# Designing a nanobody against a DUF5640 domain-containing protein

The target is a DUF5640 domain-containing protein from Gammaproteobacteria: MNHLTRSYKLFAVVCLSAFLFACASTPNYSEYILGQWDTEISGFPITLEYSDTEISVIGFGQSIPYVLEGNTISFEFQGMQVSTIEIVSDNEMVHTNTTTQAEQTMKRKL

The starting nanobody, numbered sequentially along its chain, is: QVQLVESGGGLVQAGGSLRLSCAASGSIANAFLAGWYRQAPGKQRELVAAILVSGTTNYADSVKGRFTLSRDNAKNTVYLQMNSLKPEDTAVYYCNVYLNQDYWGQGTQVTVSS

Backbone model:
């Protein structure tokens, strides 16, 4: 009986299955962030709007471009601002500034 | 870097008035937001009044009609006129300016005696 050959075949299948468990899907941050979000700056309530390429504050007449790479968003606002995005739910995200570690919670406006 | 220095706090009787000033070491003309917060002993810091660069203002419900926020960009100064003061207004008052991040002053004590 070919016990050694069976052992190698079973071992190879287990190893391949373990590699498949390492695959994780990444969220589509570029589609997720689109639209209007309620948040605060220093306790002052504001609404932000994200388009494909720009951020604006609702009620202000201007917008600024942003760059999104994976979960990292950056834009020029009195110096380069860089934050990471945590998706909490379909309607809630948290931005963490990578320099200051300040967190900003944002809730989708509907 | 911006340094903020508050002044104008002190002891005052209920019904009195105080004017707080916050002088900035640099230009605040482009500040997205400027305002005042306060913290009473054993409480969290709370918004008192703030103004956006657009001129939009927000006041805490407890101070509406009594406090007036203003800004003089030429002097890099933010003011809080506090009228009809109550003992409940006793706190340390902090100036805040948001440019690309929050900047805070060291605070000024306001004590309202009954």
């Amino acid at each position: 009986m070919n016990h050694l050959t069976r052992s190698y075949k079973l071992f190879a299948v287990v190893c391949l299955s373990a590699f498949l468990f390492a695959c994780a899907s990444t969220p589509n941050y570029s589609e997720y962030i689109l639209g209007q979000w309620d948040t605060e700056i220093s306790g002052f309530p504001i609404t932000l709007e994200y388009s494909d390429t720009e951020i604006s504050v609702i009620g202000f007449g201007q917008s600024i471009p942003y760059v999104l790479e994976g979960n990292t968003i950056s834009f020029e606002f009195q110096g380069m601002q860089v934050s990471t995005i945590e998706i909490v739910s379909d309607n809630e995200m948290v931005h963490t500034n990578t320099t200051t570690q300040a967190e900003q919670t944002m809730k989708r406006k509907l | 870097q911006v340094q903020l220095v508050e002044s104008g706090g002190g002891l005052v009787q209920a019904g009195g008035s105080l004017r707080l000033s916050c002088a900035a070491s640099g230009s605040i003309a482009n500040a997205f937001l400027a305002g005042w917060y306060r913290q009473a002993p054993g409480k969290q810091r709370e918004l008192v009044a703030a103004i956006l660069v657009s001129g939009t203002t927000n006041y805490a419900d407890s101070v509406k009609g009594r406090f007036t926020l203003s800004r003089d960009n030429a002097k890099n100064t933010v003011y809080l006129q506090m009228n009809s003061l109550k003992p409940e207004d006793t706190a340390v008052y902090y100036c805040n300016v948001y440019l690309n991040q929050d900047y805070w002053g060291q605070g000024t004590q306001v004590t309202v005696s009954s």

Every structure and binding effect here is computed, not measured.

## 1. N96Q

Would ordering N96Q, in the nanobody's CDR3, give you a better binder than the starting design? No, it is predicted to bind about equally. Neither version has a reliable modelled position on the target, so the longer amide cannot be tied to any contact.

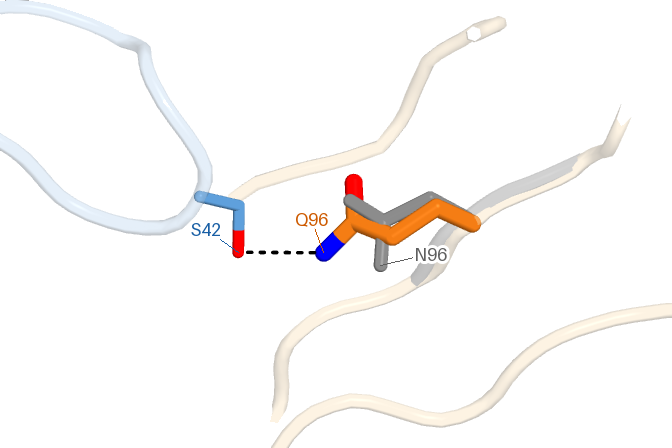
N96Q near target S42, with the old side chain in gray, the new one in orange and the target in blue. Each close-up shows one of several predicted models, with close polar atoms joined by dashes; some don't hold up in repeat predictions, and the text doesn't count them.

## 2. N30D

Should N30D, in CDR1, be avoided? Not necessarily; its predicted effect is neutral. The replacement adds a negative charge with little change in shape, and how the nanobody docks remains uncertain.

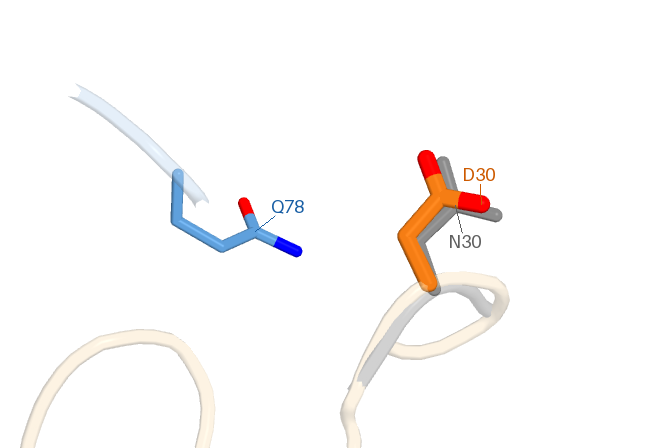
N30D beside target Q78.

## 3. A50S and N100I

Is A50S in CDR2, together with N100I in CDR3, favourable or unfavourable for binding? Unfavourable, by prediction. One adds a hydroxyl and the other trades an amide for a branched hydrocarbon. They arrive together and without dependable contacts, so neither can be singled out.

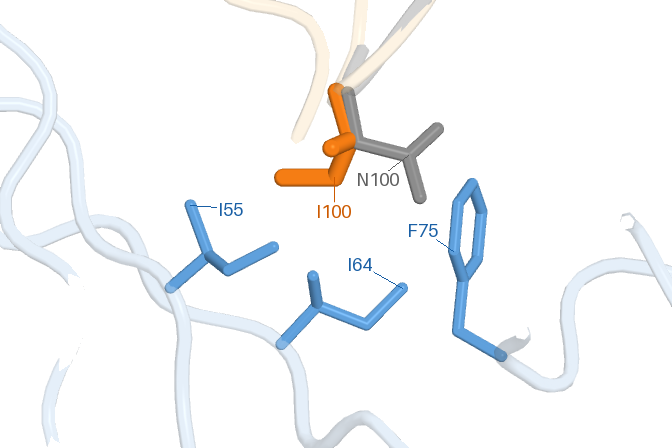
N100I with target I55, I64 and F75, the old binder overlaid on the new pose.

## 4. T56D

Would T56D, in CDR2, give you a better binder? No, expect an equivalent one. With either threonine or an acid here, the modelled complex is too uncertain to interpret.

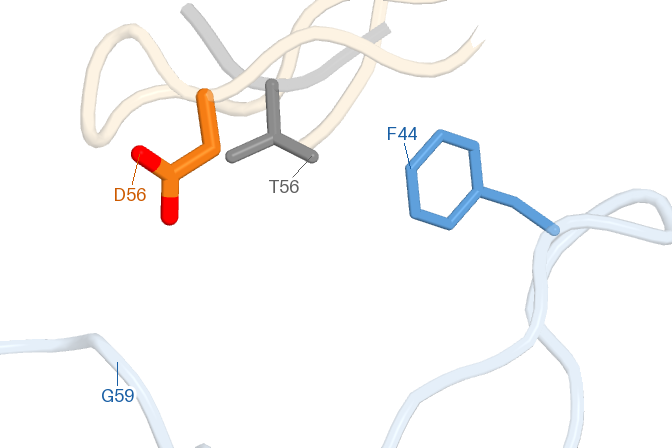
T56D near target F44 and G59.

## 5. N58S

Is N58S, in CDR2, one to avoid? Not necessarily; computed binding is about the same. The small serine does rest against target F44, where the asparagine has no reliable placement, but the starting design remains the current lead.

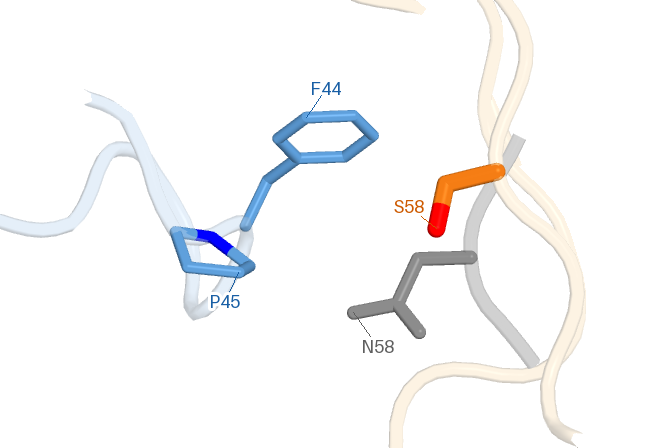
N58S with target F44 and P45.

## 6. N58I

Does N58I help or hurt binding? It is predicted to hurt. Isoleucine might seem a natural partner for target F44, yet this variant finds no convincing fit, and contacts cannot explain the drop.

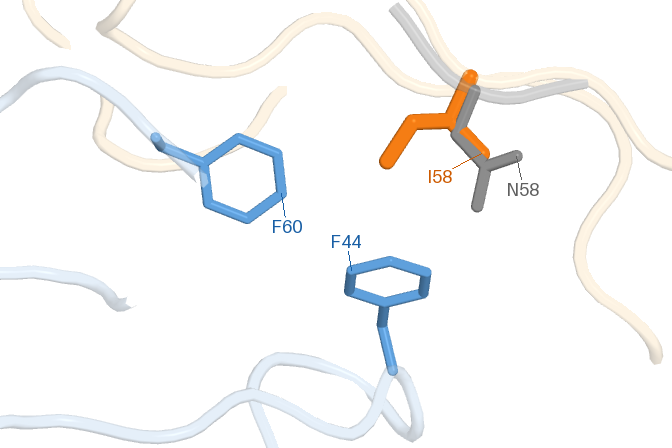
N58I with target F44 and F60, the old binder overlaid on the new pose.

## 7. T57I and N58K

Would ordering T57I with N58K improve on the current lead? No, the pair is modelled as equivalent. Placing a hydrophobic side chain and a positive charge side by side in CDR2 leaves the docking unresolved, and their separate effects are unknown.

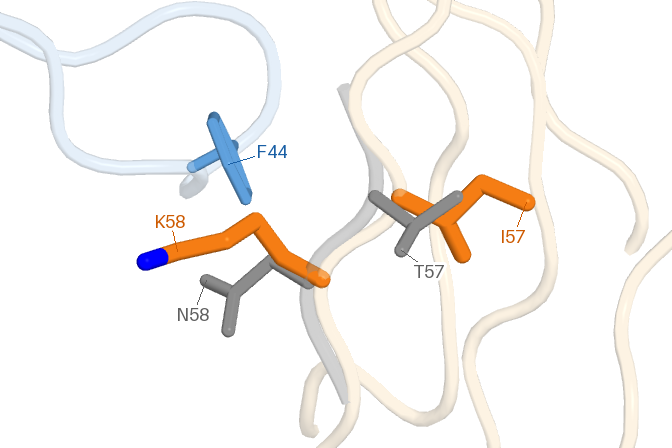
T57I and N58K near target F44, the old binder overlaid on the new pose.

## 8. L33R

Should L33R, in CDR1, be avoided? Yes, predicted binding drops. A long, charged side chain may be a poor substitute for hydrophobic leucine here, though there are no trustworthy contacts to confirm it. The starting design is still the current lead.

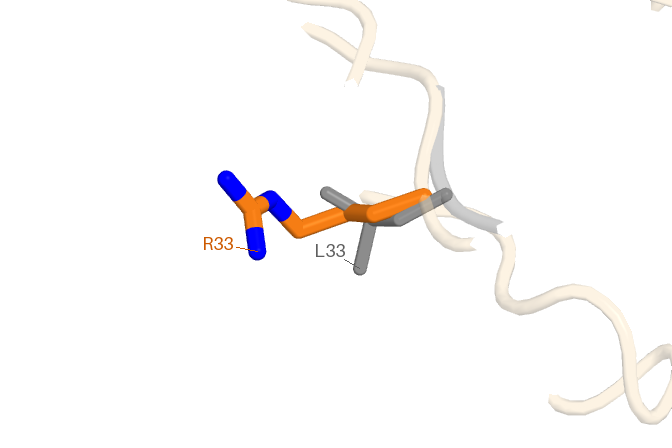
L33R, the old binder overlaid on the new pose, with no target residue close enough to draw.

## 9. T57D

Is T57D, in CDR2, favourable or unfavourable? Favourable in the prediction, and it becomes the current lead. The previously unsettled nanobody now has a definable position, with its D57 just grazing target F44. So faint a contact hardly explains the gain; the aspartate may act indirectly, perhaps through the loop's shape.

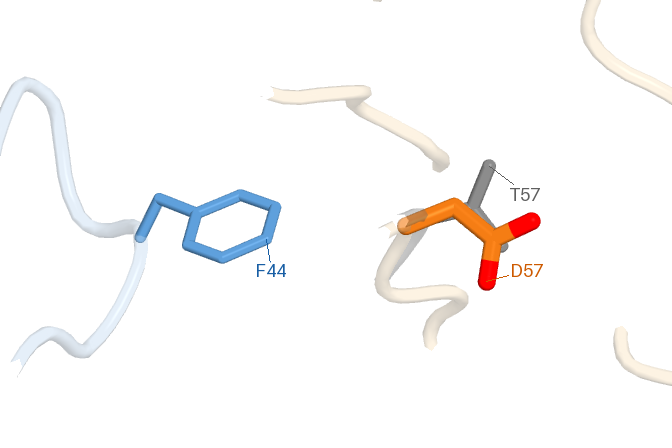
T57D beside target F44.

## 10. N58K

Would adding N58K alone give you a better binder than you have now? Yes, better binding is predicted, and the replacement is kept. The asparagine touches only target F44, whereas lysine lies against both F44 and P45. The nanobody's framework residue L47 also gains contact with F44.

Lysine's long, flexible hydrocarbon stem plausibly suits these nonpolar rings. It brings no gain alongside T57I in round 7, so its value may depend on its neighbour.

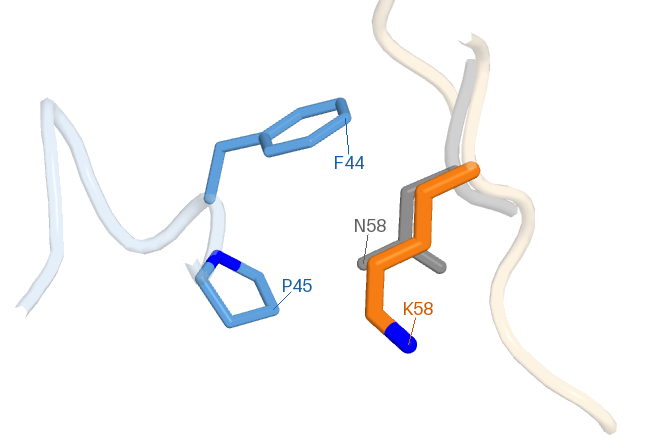
N58K with target F44 and P45.

## 11. Y98V

Should you steer clear of Y98V, in CDR3? Yes, predicted binding falls sharply. The tyrosine presses against target I41, and with valine the nanobody loses its defined placement. Valine is hydrophobic but much shorter, which suggests that reach matters here.

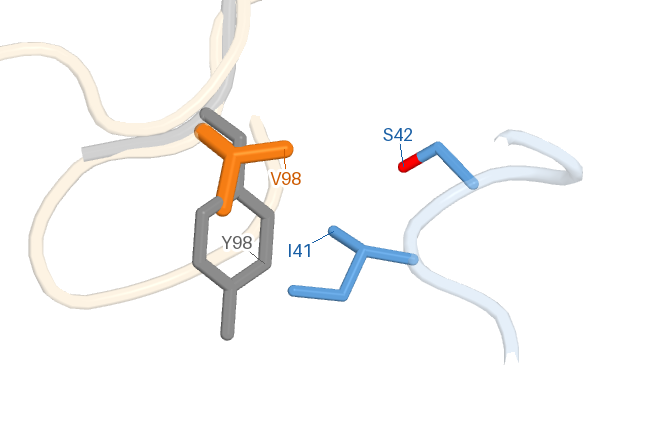
Y98V near target I41 and S42.

## 12. T56R

Does T56R, in CDR2, work for or against binding? For it, as computed, and R56 joins the current lead. Threonine only brushes target F44, while arginine donates a hydrogen bond to the backbone of target P45. A long donor can probably reach a carbonyl that threonine cannot. The aspartate of round 4, tried in the starting design, offers neither that length nor a donor.

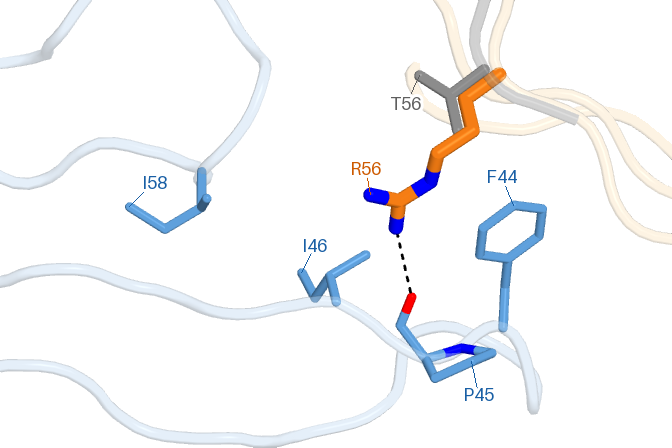
T56R with target F44, P45, I46 and I58.

## 13. K58S and N100D

Would ordering K58S with N100D give you a better binder? No, a far worse one is predicted. In the current lead, K58 covers target F44 and P45, while N100 hydrogen-bonds to the backbone of target Q78 and touches Q78 and Q81. The variant has no dependable docking. Serine lacks lysine's reach and aspartate lacks asparagine's side-chain donor, so either or both could be responsible.

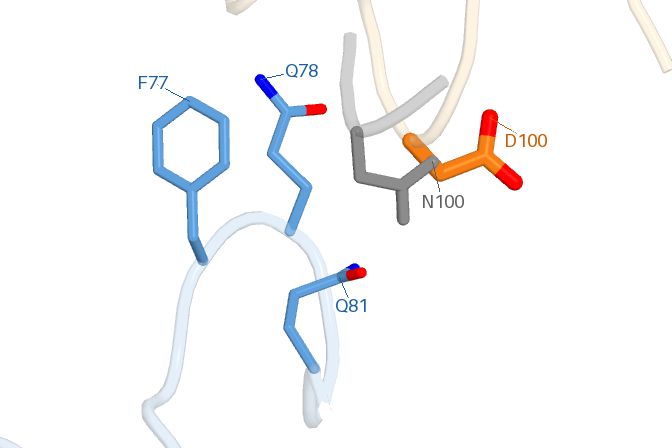
N100D with target F77, Q78 and Q81.

## 14. V53I

Should V53I, in CDR2, be avoided? Not necessarily; it looks neutral in the model. Both side chains lean on target F60, and the extra carbon finds no new partner. The current lead keeps its valine.

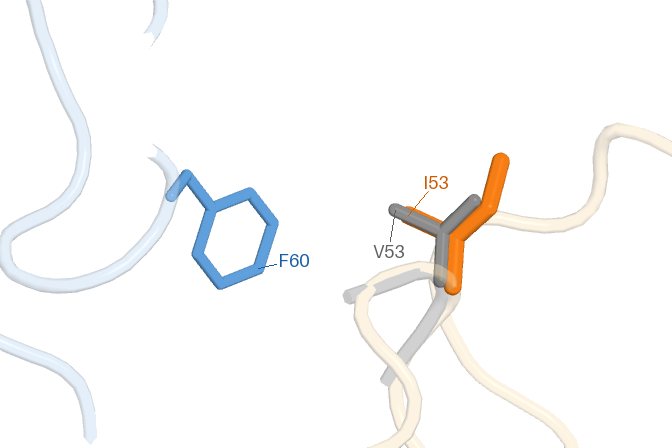
V53I beside target F60.

## 15. K58N

Is K58N, restoring the starting residue, favourable or unfavourable? Unfavourable for predicted binding, so lysine stays. Asparagine holds on to target F44 but gives up P45. This mirrors round 10 and supports the idea that spanning both rings is useful.

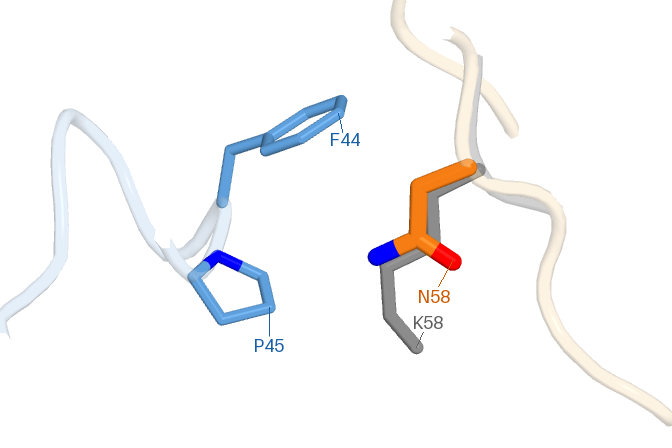
K58N with target F44 and P45.

## 16. V53L and S54N

Would V53L with S54N, both in CDR2, make a better binder? Yes, the pair is expected to bind better, and both enter the current lead. The two positions keep their contact with target F60, and N54 adds a hydrogen bond to the backbone of target G59. Elsewhere, nanobody L33 comes to rest on target S42.

The amide's new bond is a plausible source of the gain, but neither replacement is tested alone, so the credit belongs to the pair.

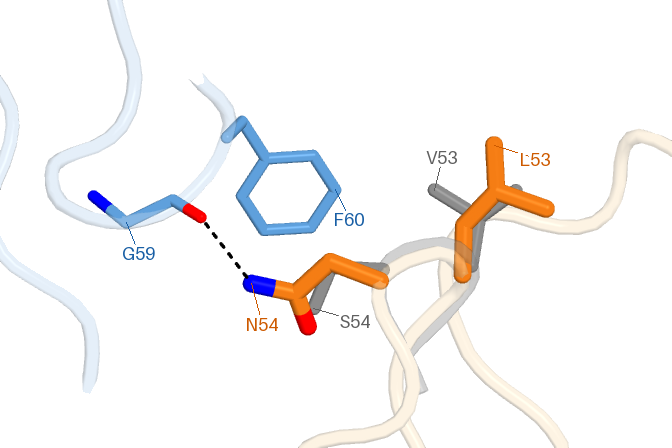
V53L and S54N with target G59 and F60.

## 17. Y98I

Is Y98I a replacement to avoid? Yes, computed binding drops steeply. Tyrosine's contact with target I41 again gives way to an uncertain complex. Isoleucine is larger than the valine of round 11 and still falls short, suggesting that a branched hydrocarbon cannot stand in for tyrosine's ring, length or hydroxyl.

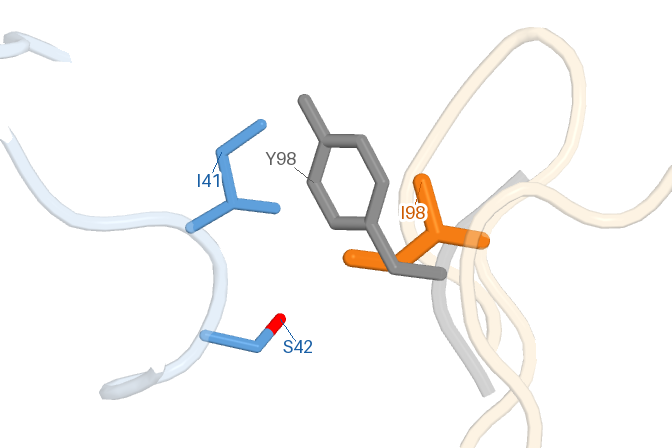
Y98I near target I41 and S42.

## 18. N100Y

Is N100Y, in CDR3, favourable or unfavourable? Strongly unfavourable, by prediction. Asparagine hydrogen-bonds to the backbone of target Q78; tyrosine instead lies against Q78 and bonds to it through its own backbone. Meanwhile, nanobody F32, L33 and L99 lose their contacts with target I46, S42 and Q78, respectively.

The bulky ring may shift the nanobody enough to loosen the wider interface, even though its local contacts look reasonable.

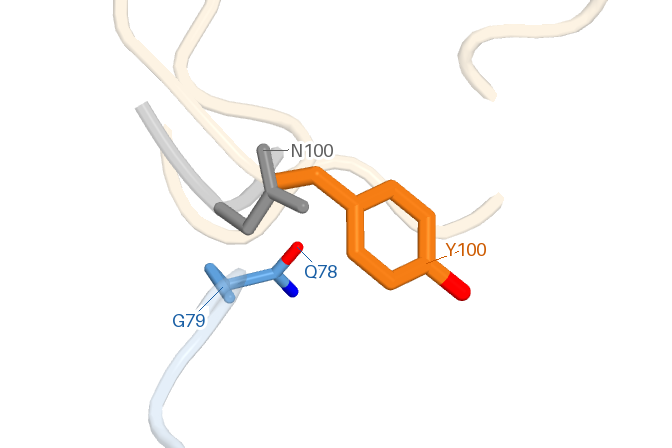
N100Y with target Q78 and G79, the old binder overlaid on the new pose.

## 19. F32Q and L99F

Would ordering F32Q in CDR1 with L99F in CDR3 improve on the current lead? No, expect a far worse binder. Nanobody F32 nestles among target I41, I46, V57, F60 and F77, and L99 rests on target Q78. The variant cannot be placed reliably. Putting polar glutamine into that hydrophobic cluster is a likely cost, but the larger ring at position 99 could also contribute.

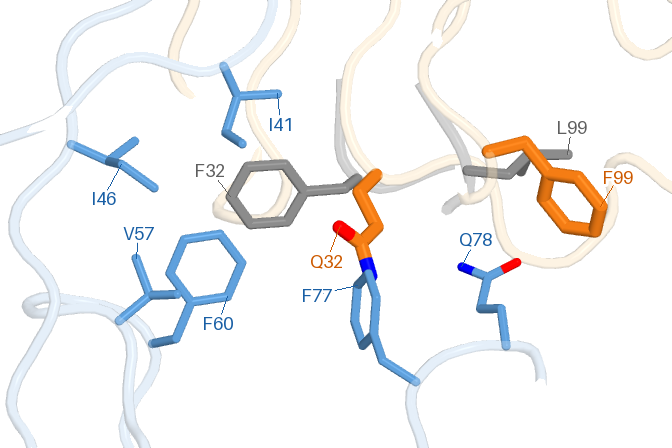
F32Q and L99F with target I41, I46, V57, F60, F77 and Q78, the variant overlaid on the earlier design's pose.

## What this target wants from a binder

The best design is the lead from round 16, carrying V53L, S54N, T56R, T57D and N58K, all in CDR2. It is predicted to bind far better than the start, with a confidently modelled interface.

Its sequence is: QVQLVESGGGLVQAGGSLRLSCAASGSIANAFLAGWYRQAPGKQRELVAAILLNGRDKYADSVKGRFTLSRDNAKNTVYLQMNSLKPEDTAVYYCNVYLNQDYWGQGTQVTVSS

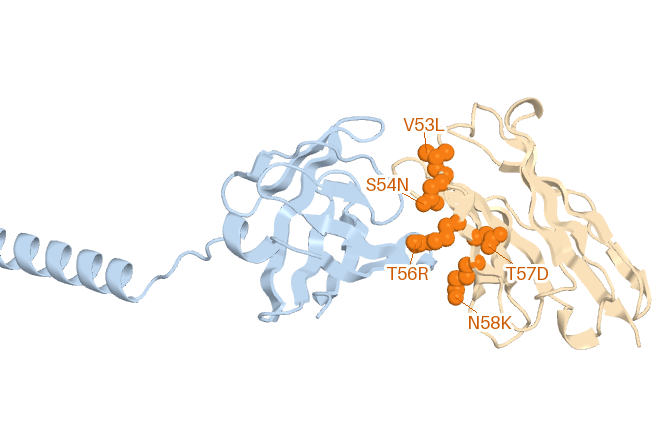
The whole final complex, with the target in pale blue, the binder in pale orange and the side chains that differ from the start as orange spheres.

The predictions favour a binder that covers the target's hydrophobic side chains. Nanobody F32 sits in the cluster of target I41, I46, V57, F60 and F77, and Y98 adds a ring against I41. Nanobody L33, L47, A50 and L52 surround target F44, while L52 and an aliphatic residue at position 53 meet target F60.

They also favour hydrogen bonds to the target's backbone: from a long arginine at binder position 56 to P45, and from asparagines at 54 and 100 to G59 and Q78. Nanobody Y37 and D102 bond to target S42, though no round tests them. At binder position 58, lysine spanning target F44 and P45 is preferred once aspartate occupies 57.

The predictions argue against valine or isoleucine at binder position 98 and tyrosine at 100, and, in the starting design, against arginine at 33 and isoleucine at 58. They also support keeping the binder's F32, L99 and N100, since every variant that alters them fares worse, although much of that evidence comes from paired replacements.